# Mutating a minibinder against a GWxTD domain-containing protein

The target was a GWxTD domain-containing protein from Eisenbacteria bacterium.

Target sequence: MNVPPGPGSKDRKNSTIRRDKSFDVDQSRATMGFASAQSLDVLRYIATQQESDEMGRLKGEEERKAFWDSFWRKRDPTPETPENEARDEFYQRVQYANQHFSTGSPGWKTDMGRIYVSYGPPDEVVRNPFNFDRPPEEIWYYYRERKTFVFVDRDGFGRYELVSTPSSP

Starting binder: MRRGRRPTEEERRKIVFFLEMRRRSARKLVELVRNGELSLEEIAAFAEIMRNYLEEFIEFLEEISR

The predicted pose of the binder on its target:
């Protein structure tokens, strides 16, 4: 049986999807995310300016590992446990983006990937992939954050780009 | 099945818009392939997307022909 479509689905039917329990992101194993400079780049989506500047000065694997460890330790909501729920959720979002938004580039690098990793699953998704008067579009609503993101596939083959942004990450 | 009738003006606008979008998509795909920017796997994925749009278009044409 196919899973119902969620954000970034390639399903050719128009739909509206509201987040409650229907497309919760699967929990995935946190991976070692410090092996290369590219592994740290995704952290820029949630890093402070100071942390972003520090990342640009790192030299070698030991410094990247120390940065990565410190970055997530600062964000650990339960420092008394070995699990770090903030880190695990972040990498679940990255995995979701790569599975669902990749179009030649890794999905986390796409406009949809950037928004999804930064804000998490949207509260509501309106998908209009088949229009007869405008290009395909997908709209993400974040009610708590009071944000709406409009993505348009200008060329009609699945490369959705952000075209309306109340704020950028 | 209502074969042979000509489409209305509104139907022609929709058909033309659909065809123009496919032409834009094909032109972009040609550009990307010429520039060496796509793997064979990526080209196949784009071809699948084009196939899905054509299936929806055929359904539309069948619907307006009823």

All structures and binding effects here were computed, not measured.

## Around the target's Phe130 and Pro135

Between the starting binder and its Phe17Tyr/Met21Gly variant, the starting binder was predicted to bind better, so it remained the template, the best design so far. In its first helix, Phe17 lay against the target's Phe132, Asp133 and Arg134, and Met21 against Pro135. Glycine removes a packing side chain and tends to destabilize helices, but the variant had no reliable pose to check.

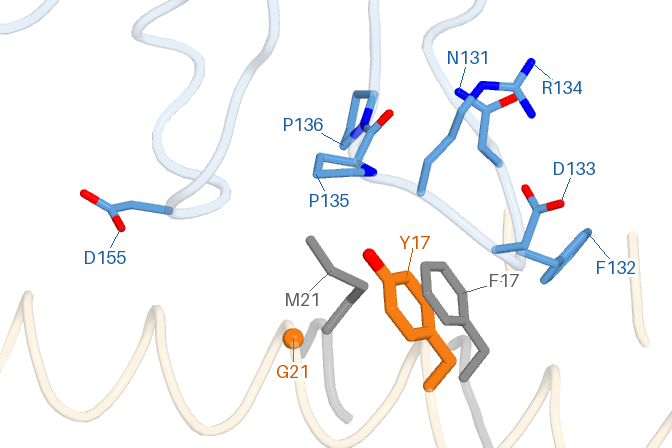
Phe17Tyr/Met21Gly near target Phe132 and Pro135, with old side chains gray, new ones orange and target residues blue. Throughout, dashed lines are the polar contacts of just the one model drawn; some don't hold up in repeat predictions, and the text doesn't count them.

Phe17Leu/Phe60Met was detrimental to predicted binding. Both phenylalanines, one from each helix, had touched the target's Phe132. Losing aromatic packing is a plausible cause, though the variant could not be placed with confidence.

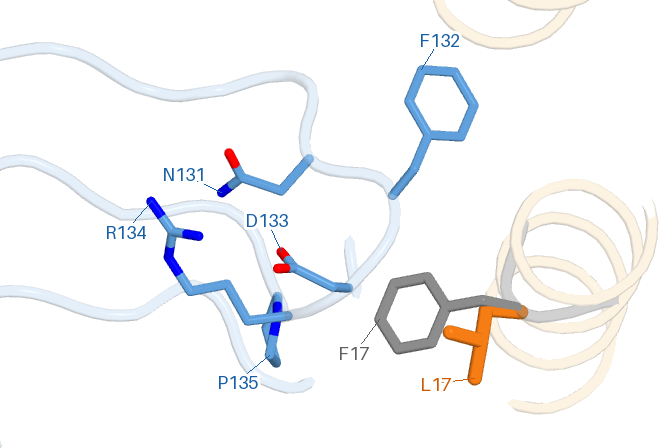
Phe17Leu near target Phe132 and Pro135, with the variant overlaid on the earlier pose.

Next to the template, Ser25Arg/Glu55Ile/Glu56Trp was predicted to bind worse. Ser25 had hydrogen-bonded to the backbone of target Asp155, while Glu55 and Glu56 formed salt bridges with target Arg12 and Lys13. Isoleucine and tryptophan cannot pair with charges, but no dependable pose emerged.

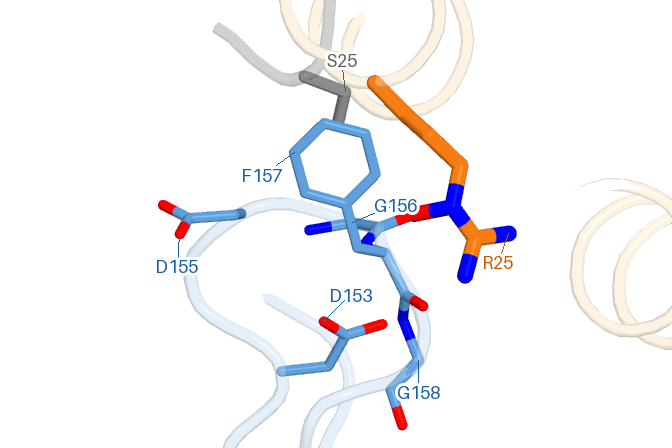
Ser25Arg beside target Asp155, Gly156 and Phe157.

With Arg24Trp/Asn52Glu/Glu56Phe, the modelled hold was about unchanged, and the template stayed. The original residues had contacted the target's Arg154 backbone, Arg12, and Lys13 and Phe130, respectively. With the new pose uncertain, the contacts could not explain the tie.

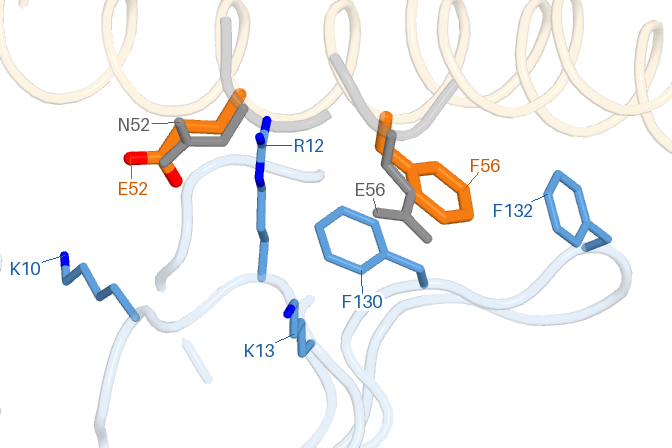
Glu56Phe and Asn52Glu near target Arg12, Lys13 and Phe130.

## The target's Phe157 loop and its neighbors

Phe46Tyr/Phe57Trp had a predicted affinity similar to the template's and was not kept. In the second helix, Tyr46 retained contact with target Phe157 but lost Arg159. Trp57 only grazed target Phe130, as Phe57 had grazed Phe132, so the larger ring apparently added little.

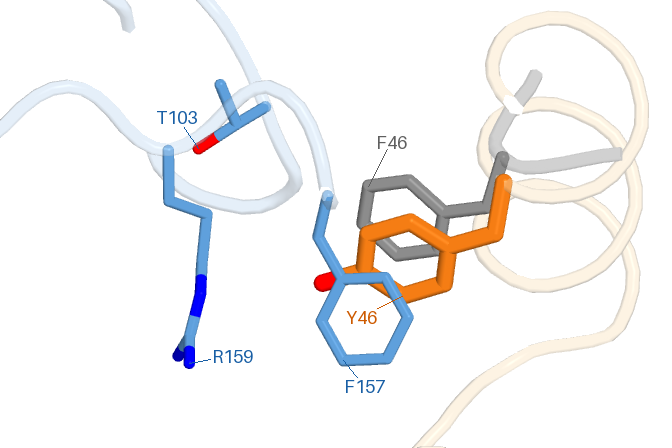
Phe46Tyr among target Thr103, Phe157 and Arg159.

Compared with the template, Met21Phe/Arg22Tyr was by far the better predicted binder and became the new template. Where methionine had touched target Pro135, Phe21 settled against Phe130, Pro136 and Gly156, bridging two loops. Binder Phe17 also gained target Phe130 and Pro135. Flat rings suit proline and glycine surfaces, and Tyr22 made no lasting contact, so Phe21 was the likelier contributor, although it was not tested alone.

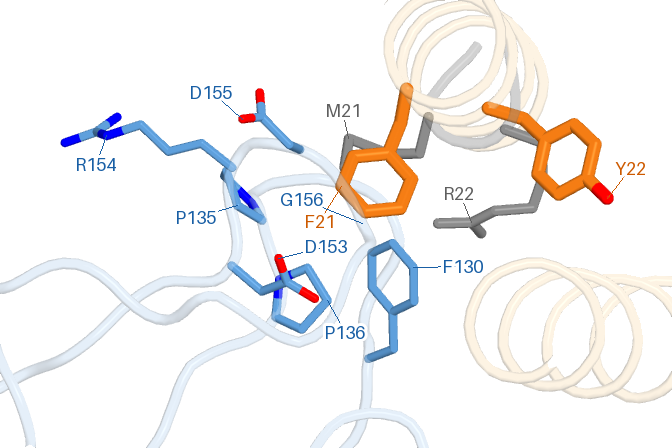
Met21Phe/Arg22Tyr near target Phe130, Pro136 and Gly156.

Lys14Val/Ser25Tyr was strongly detrimental to computed binding. Lys14 had rested on target Phe132, and Ser25 had bonded to the Asp155 backbone. Tyrosine may be too bulky so near that loop, but there was no trustworthy pose to confirm it.

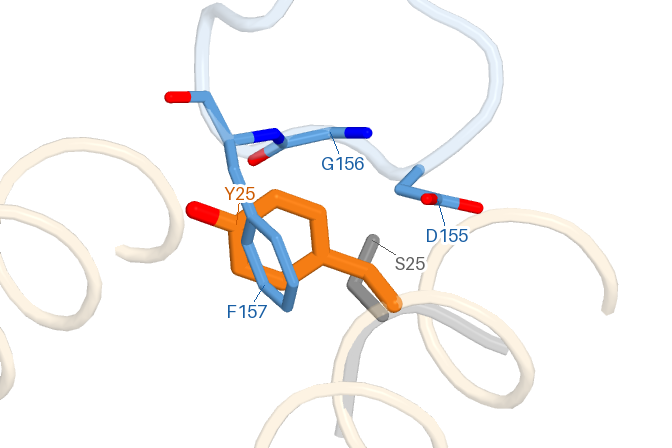
Ser25Tyr by target Asp155 and Phe157, with the variant overlaid on the earlier pose.

Arg24Trp/Met50Tyr was predicted to bind worse than the template. Position 24 exchanged a hydrogen bond to the target's Arg154 backbone for one to Asp155. Tyr50 touched target Phe157 as methionine had, while binder Phe46 lost Arg159. These modest shifts offered no clear explanation.

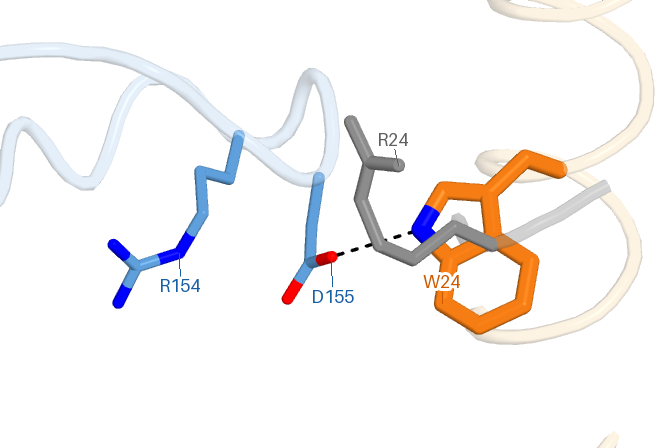
Arg24Trp beside target Arg154 and Asp155.

With Phe46Trp/Glu59Leu, the predicted grip loosened. Phe46 had spanned the target's Thr103, Phe157 and Arg159, whereas tryptophan kept only Phe157, from which binder Leu29 and Met50 also pulled away. Position 59 had no steady contact either way, suggesting that the bigger ring disturbed the packing.

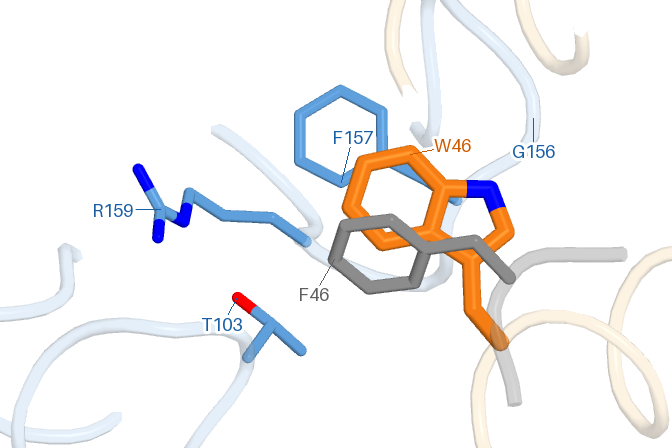
Phe46Trp near target Thr103, Phe157 and Arg159.

Computed affinity was lower for Phe21Tyr/Tyr53Ser/Glu59Leu. Tyr21 actually added hydrogen bonds to the backbones of target Asp153 and Gly156, and Leu59 stayed off the interface. However, Ser53 gave up Tyr53's hydrogen bond to target Asp153 and its packing on Phe130, Pro136 and Gly156. That loss probably outweighed any gain.

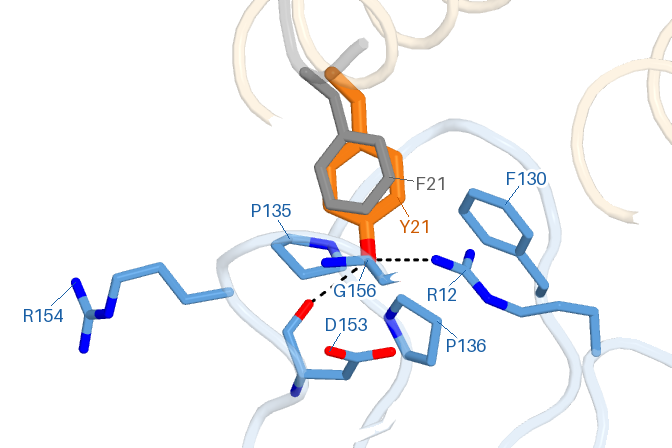
Phe21Tyr among target Pro136, Asp153 and Gly156.

Against Phe18Trp/Leu29Glu/Ile49Met, the template was much the better predicted binder. Trp18 kept target Phe130 and Phe132, and Met49 reached beyond Phe157 to Gly158 and Lys10. Glu29, though, put a charge where leucine had covered the Phe157 ring, which may have been costly. Binder Phe46 and Met50 also lost contacts.

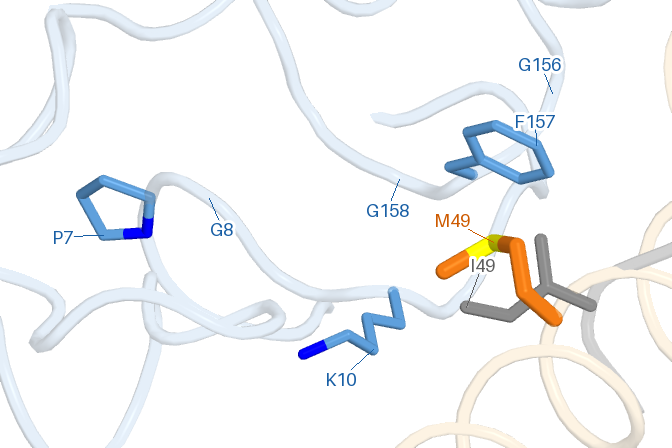
Ile49Met near target Lys10, Phe157 and Gly158.

## Both helices across the target's loops

For predicted binding, Phe18Asn/Glu55Asp was very harmful. Asn18 kept target Phe130 and bonded to the Asn131 backbone, but lost Phe132. The pose shifted, taking binder Phe17 and Phe21 off Phe130. Since neither acid at position 55 made steady contact, the missing ring seems the likelier cause.

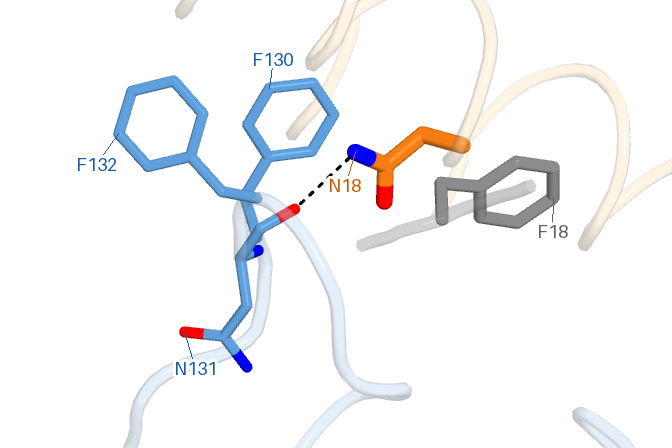
Phe18Asn beside target Phe130, Asn131 and Phe132.

Ile43Val/Ile49Val was predicted to bind better than the template and replaced it. Position 43 had no stable target contact before or after. Val49 kept target Phe157 and added Gly158, perhaps because a shorter side chain let the helix sit closer to the loop.

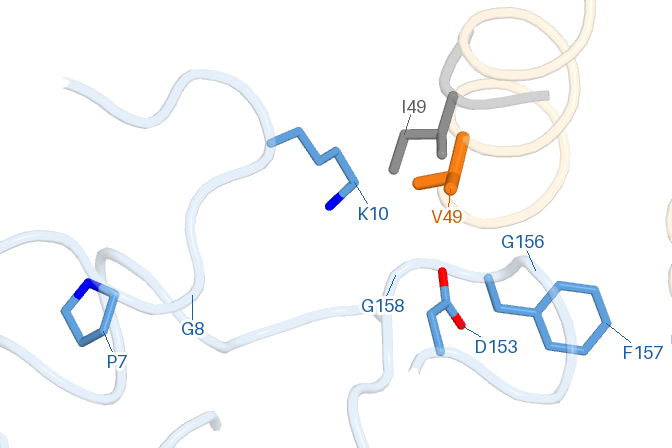
Ile49Val beside target Phe157 and Gly158.

With Phe17Leu/Leu32Gln, the modelled hold weakened sharply. Phe17 had covered target Phe130 and the stretch from Phe132 to Pro135, but leucine reached only Asp133. Gln32, like Leu32, merely brushed target Phe157 and Arg159, which points toward the lost ring as the main cost.

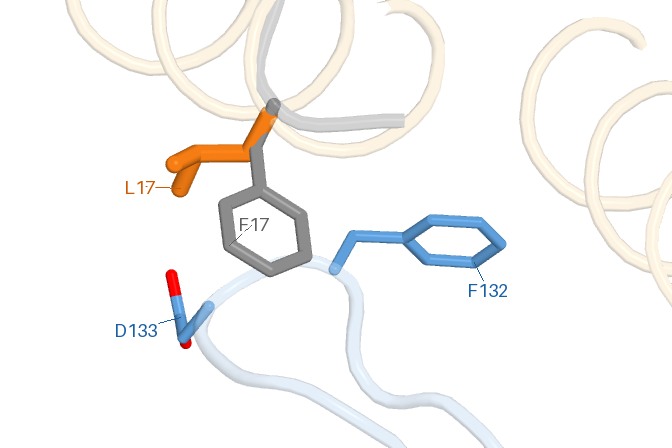
Phe17Leu by target Phe132 and Asp133, with the old binder overlaid on the new pose.

Lys14Ser/Lys28Arg/Phe46Lys had lower predicted affinity than the template. Ser14 and Arg28 still touched target Phe132 and Phe157, respectively, while Lys46 kept Phe157 but lost Thr103 and Arg159. A positive charge near that arginine could be unfavorable. Binder Phe57 and Phe60 also moved onto target Phe130 as Phe17 and Phe21 left it.

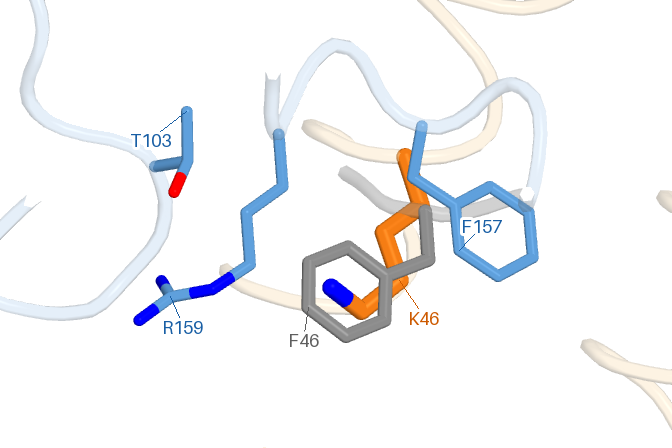
Phe46Lys near target Thr103, Phe157 and Arg159.

Set against the template, Lys14Ser/Lys28Arg/Arg51Leu was the better predicted binder and took its place. Where Lys14 had leaned on target Phe132, the small serine now hydrogen-bonded to the backbones of Phe130 and Phe132, and binder Glu10 and Arg13 closed in on the Phe132 ring. Arg28 stayed on target Phe157, and position 51 remained off the interface. The previous variant shared the first two mutations, so the difference lay in keeping Phe46, adding Leu51, or both.

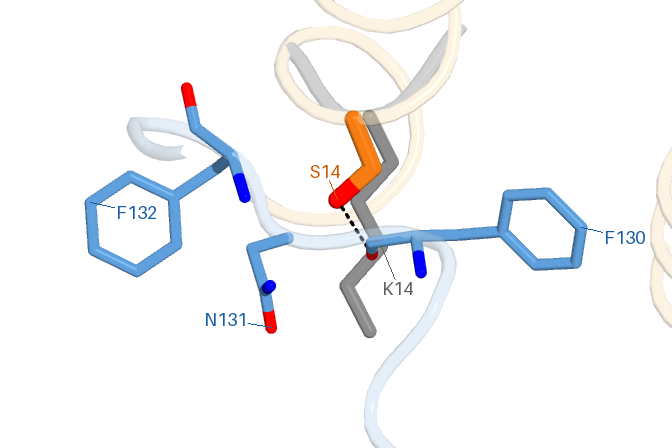
Lys14Ser by target Phe130 and Phe132, with the old binder overlaid on the new pose.

Glu10Asp/Phe21Val/Glu56Ala badly hurt computed binding. Asp10 still touched target Phe132, but Val21 lost all of Phe21's packing on Pro135, Pro136 and Arg154 through Gly156. Ala56 gave up a salt bridge with target Arg127 and contact with Pro129. Either truncation could have been responsible.

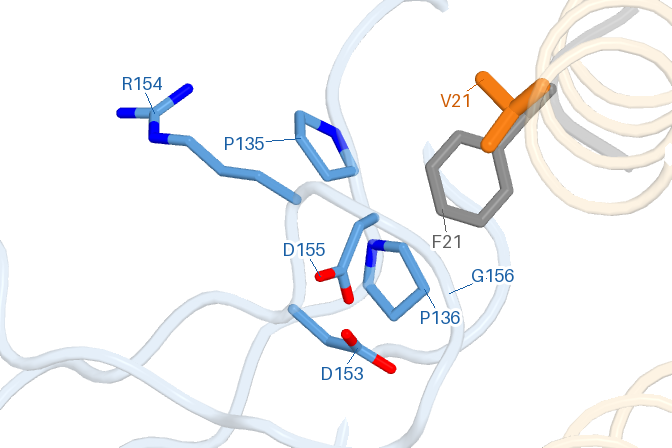
Phe21Val near target Pro135, Pro136 and Gly156.

Next to the template, Phe17Leu/Leu29Pro/Phe60Trp was predicted to bind far worse, with no well-defined pose. The original residues had covered the target's Phe132 to Pro135, Phe157 and Phe130, respectively. Besides the recurring loss of the ring at position 17, proline probably disrupted the first helix.

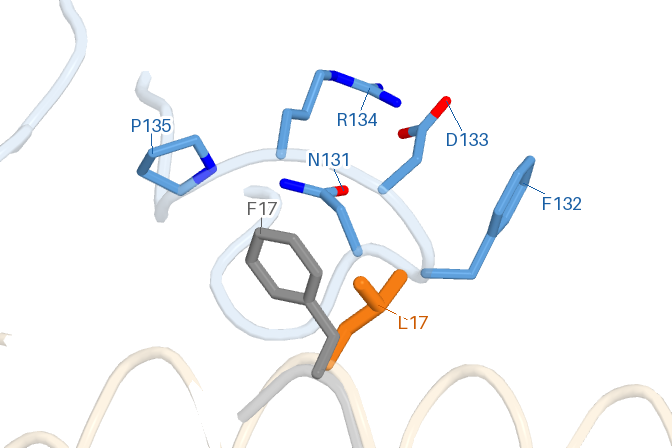
Phe17Leu near target Phe132 and Pro135, with the variant overlaid on the earlier pose.

With Leu29Ile/Glu56Lys, the predicted hold loosened greatly. Ile29 still touched target Phe157, but Lys56 kept only Phe130, losing Pro129 and the Arg127 salt bridge. The pose shifted and binder Ser14 lost its backbone hydrogen bonds. Charge reversal near the arginine is the likelier explanation.

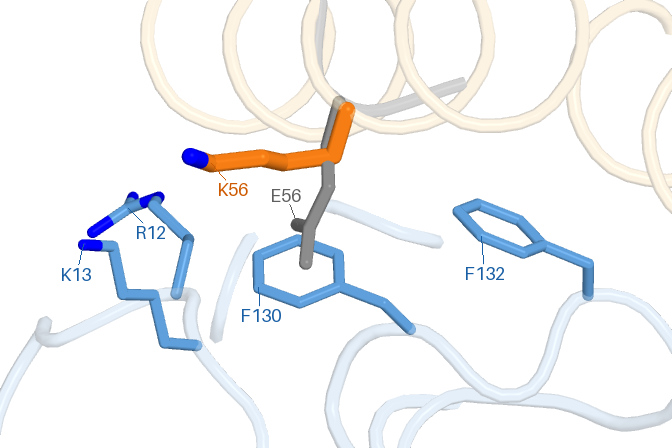
Glu56Lys near target Arg12, Lys13 and Phe130, with the old binder overlaid on the new pose.

## What this target wants from a binder

The best design carried Lys14Ser/Met21Phe/Arg22Tyr/Lys28Arg/Ile43Val/Ile49Val/Arg51Leu. It had a confidently modelled interface and was predicted to bind far better than the starting binder.

Final binder: MRRGRRPTEEERRSIVFFLEFYRRSARRLVELVRNGELSLEEVAAFAEVMLNYLEEFIEFLEEISR

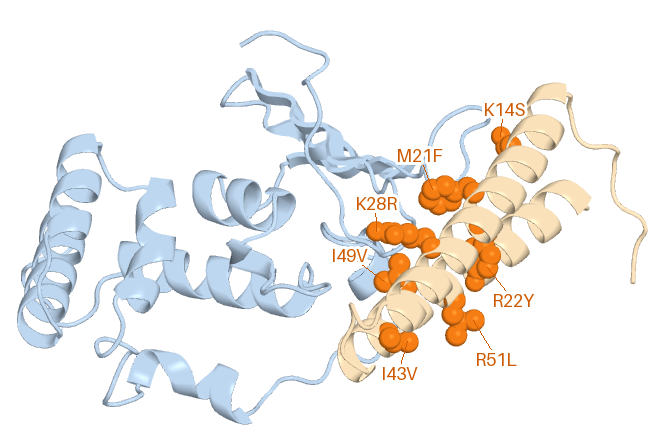
The whole final complex, with the target pale blue, the binder pale orange and mutated side chains as orange spheres.

The predictions favor aromatic rings over the target's loops: binder Phe17 along Phe132 to Pro135, Phe18 on Phe130, and Phe21 between Pro136 and Gly156. Binder Tyr53 both packs on Pro136 and hydrogen-bonds to the target's Asp153 and Tyr160.

Around target Phe157, they favor a well-fitted hydrophobic cluster of binder Leu29, Phe46, Val49 and Met50. Small serines at binder positions 14 and 25 suit the exposed loop backbones, and an acid at 56 suits target Arg127.

They argue against shrinking the rings at binder positions 17, 18, 21 and 53, putting bulk at 25, placing charge or proline at 29, using tryptophan or lysine at 46, and reversing the charge at 56. Every variant combined mutations, so these single-position preferences remain inferences.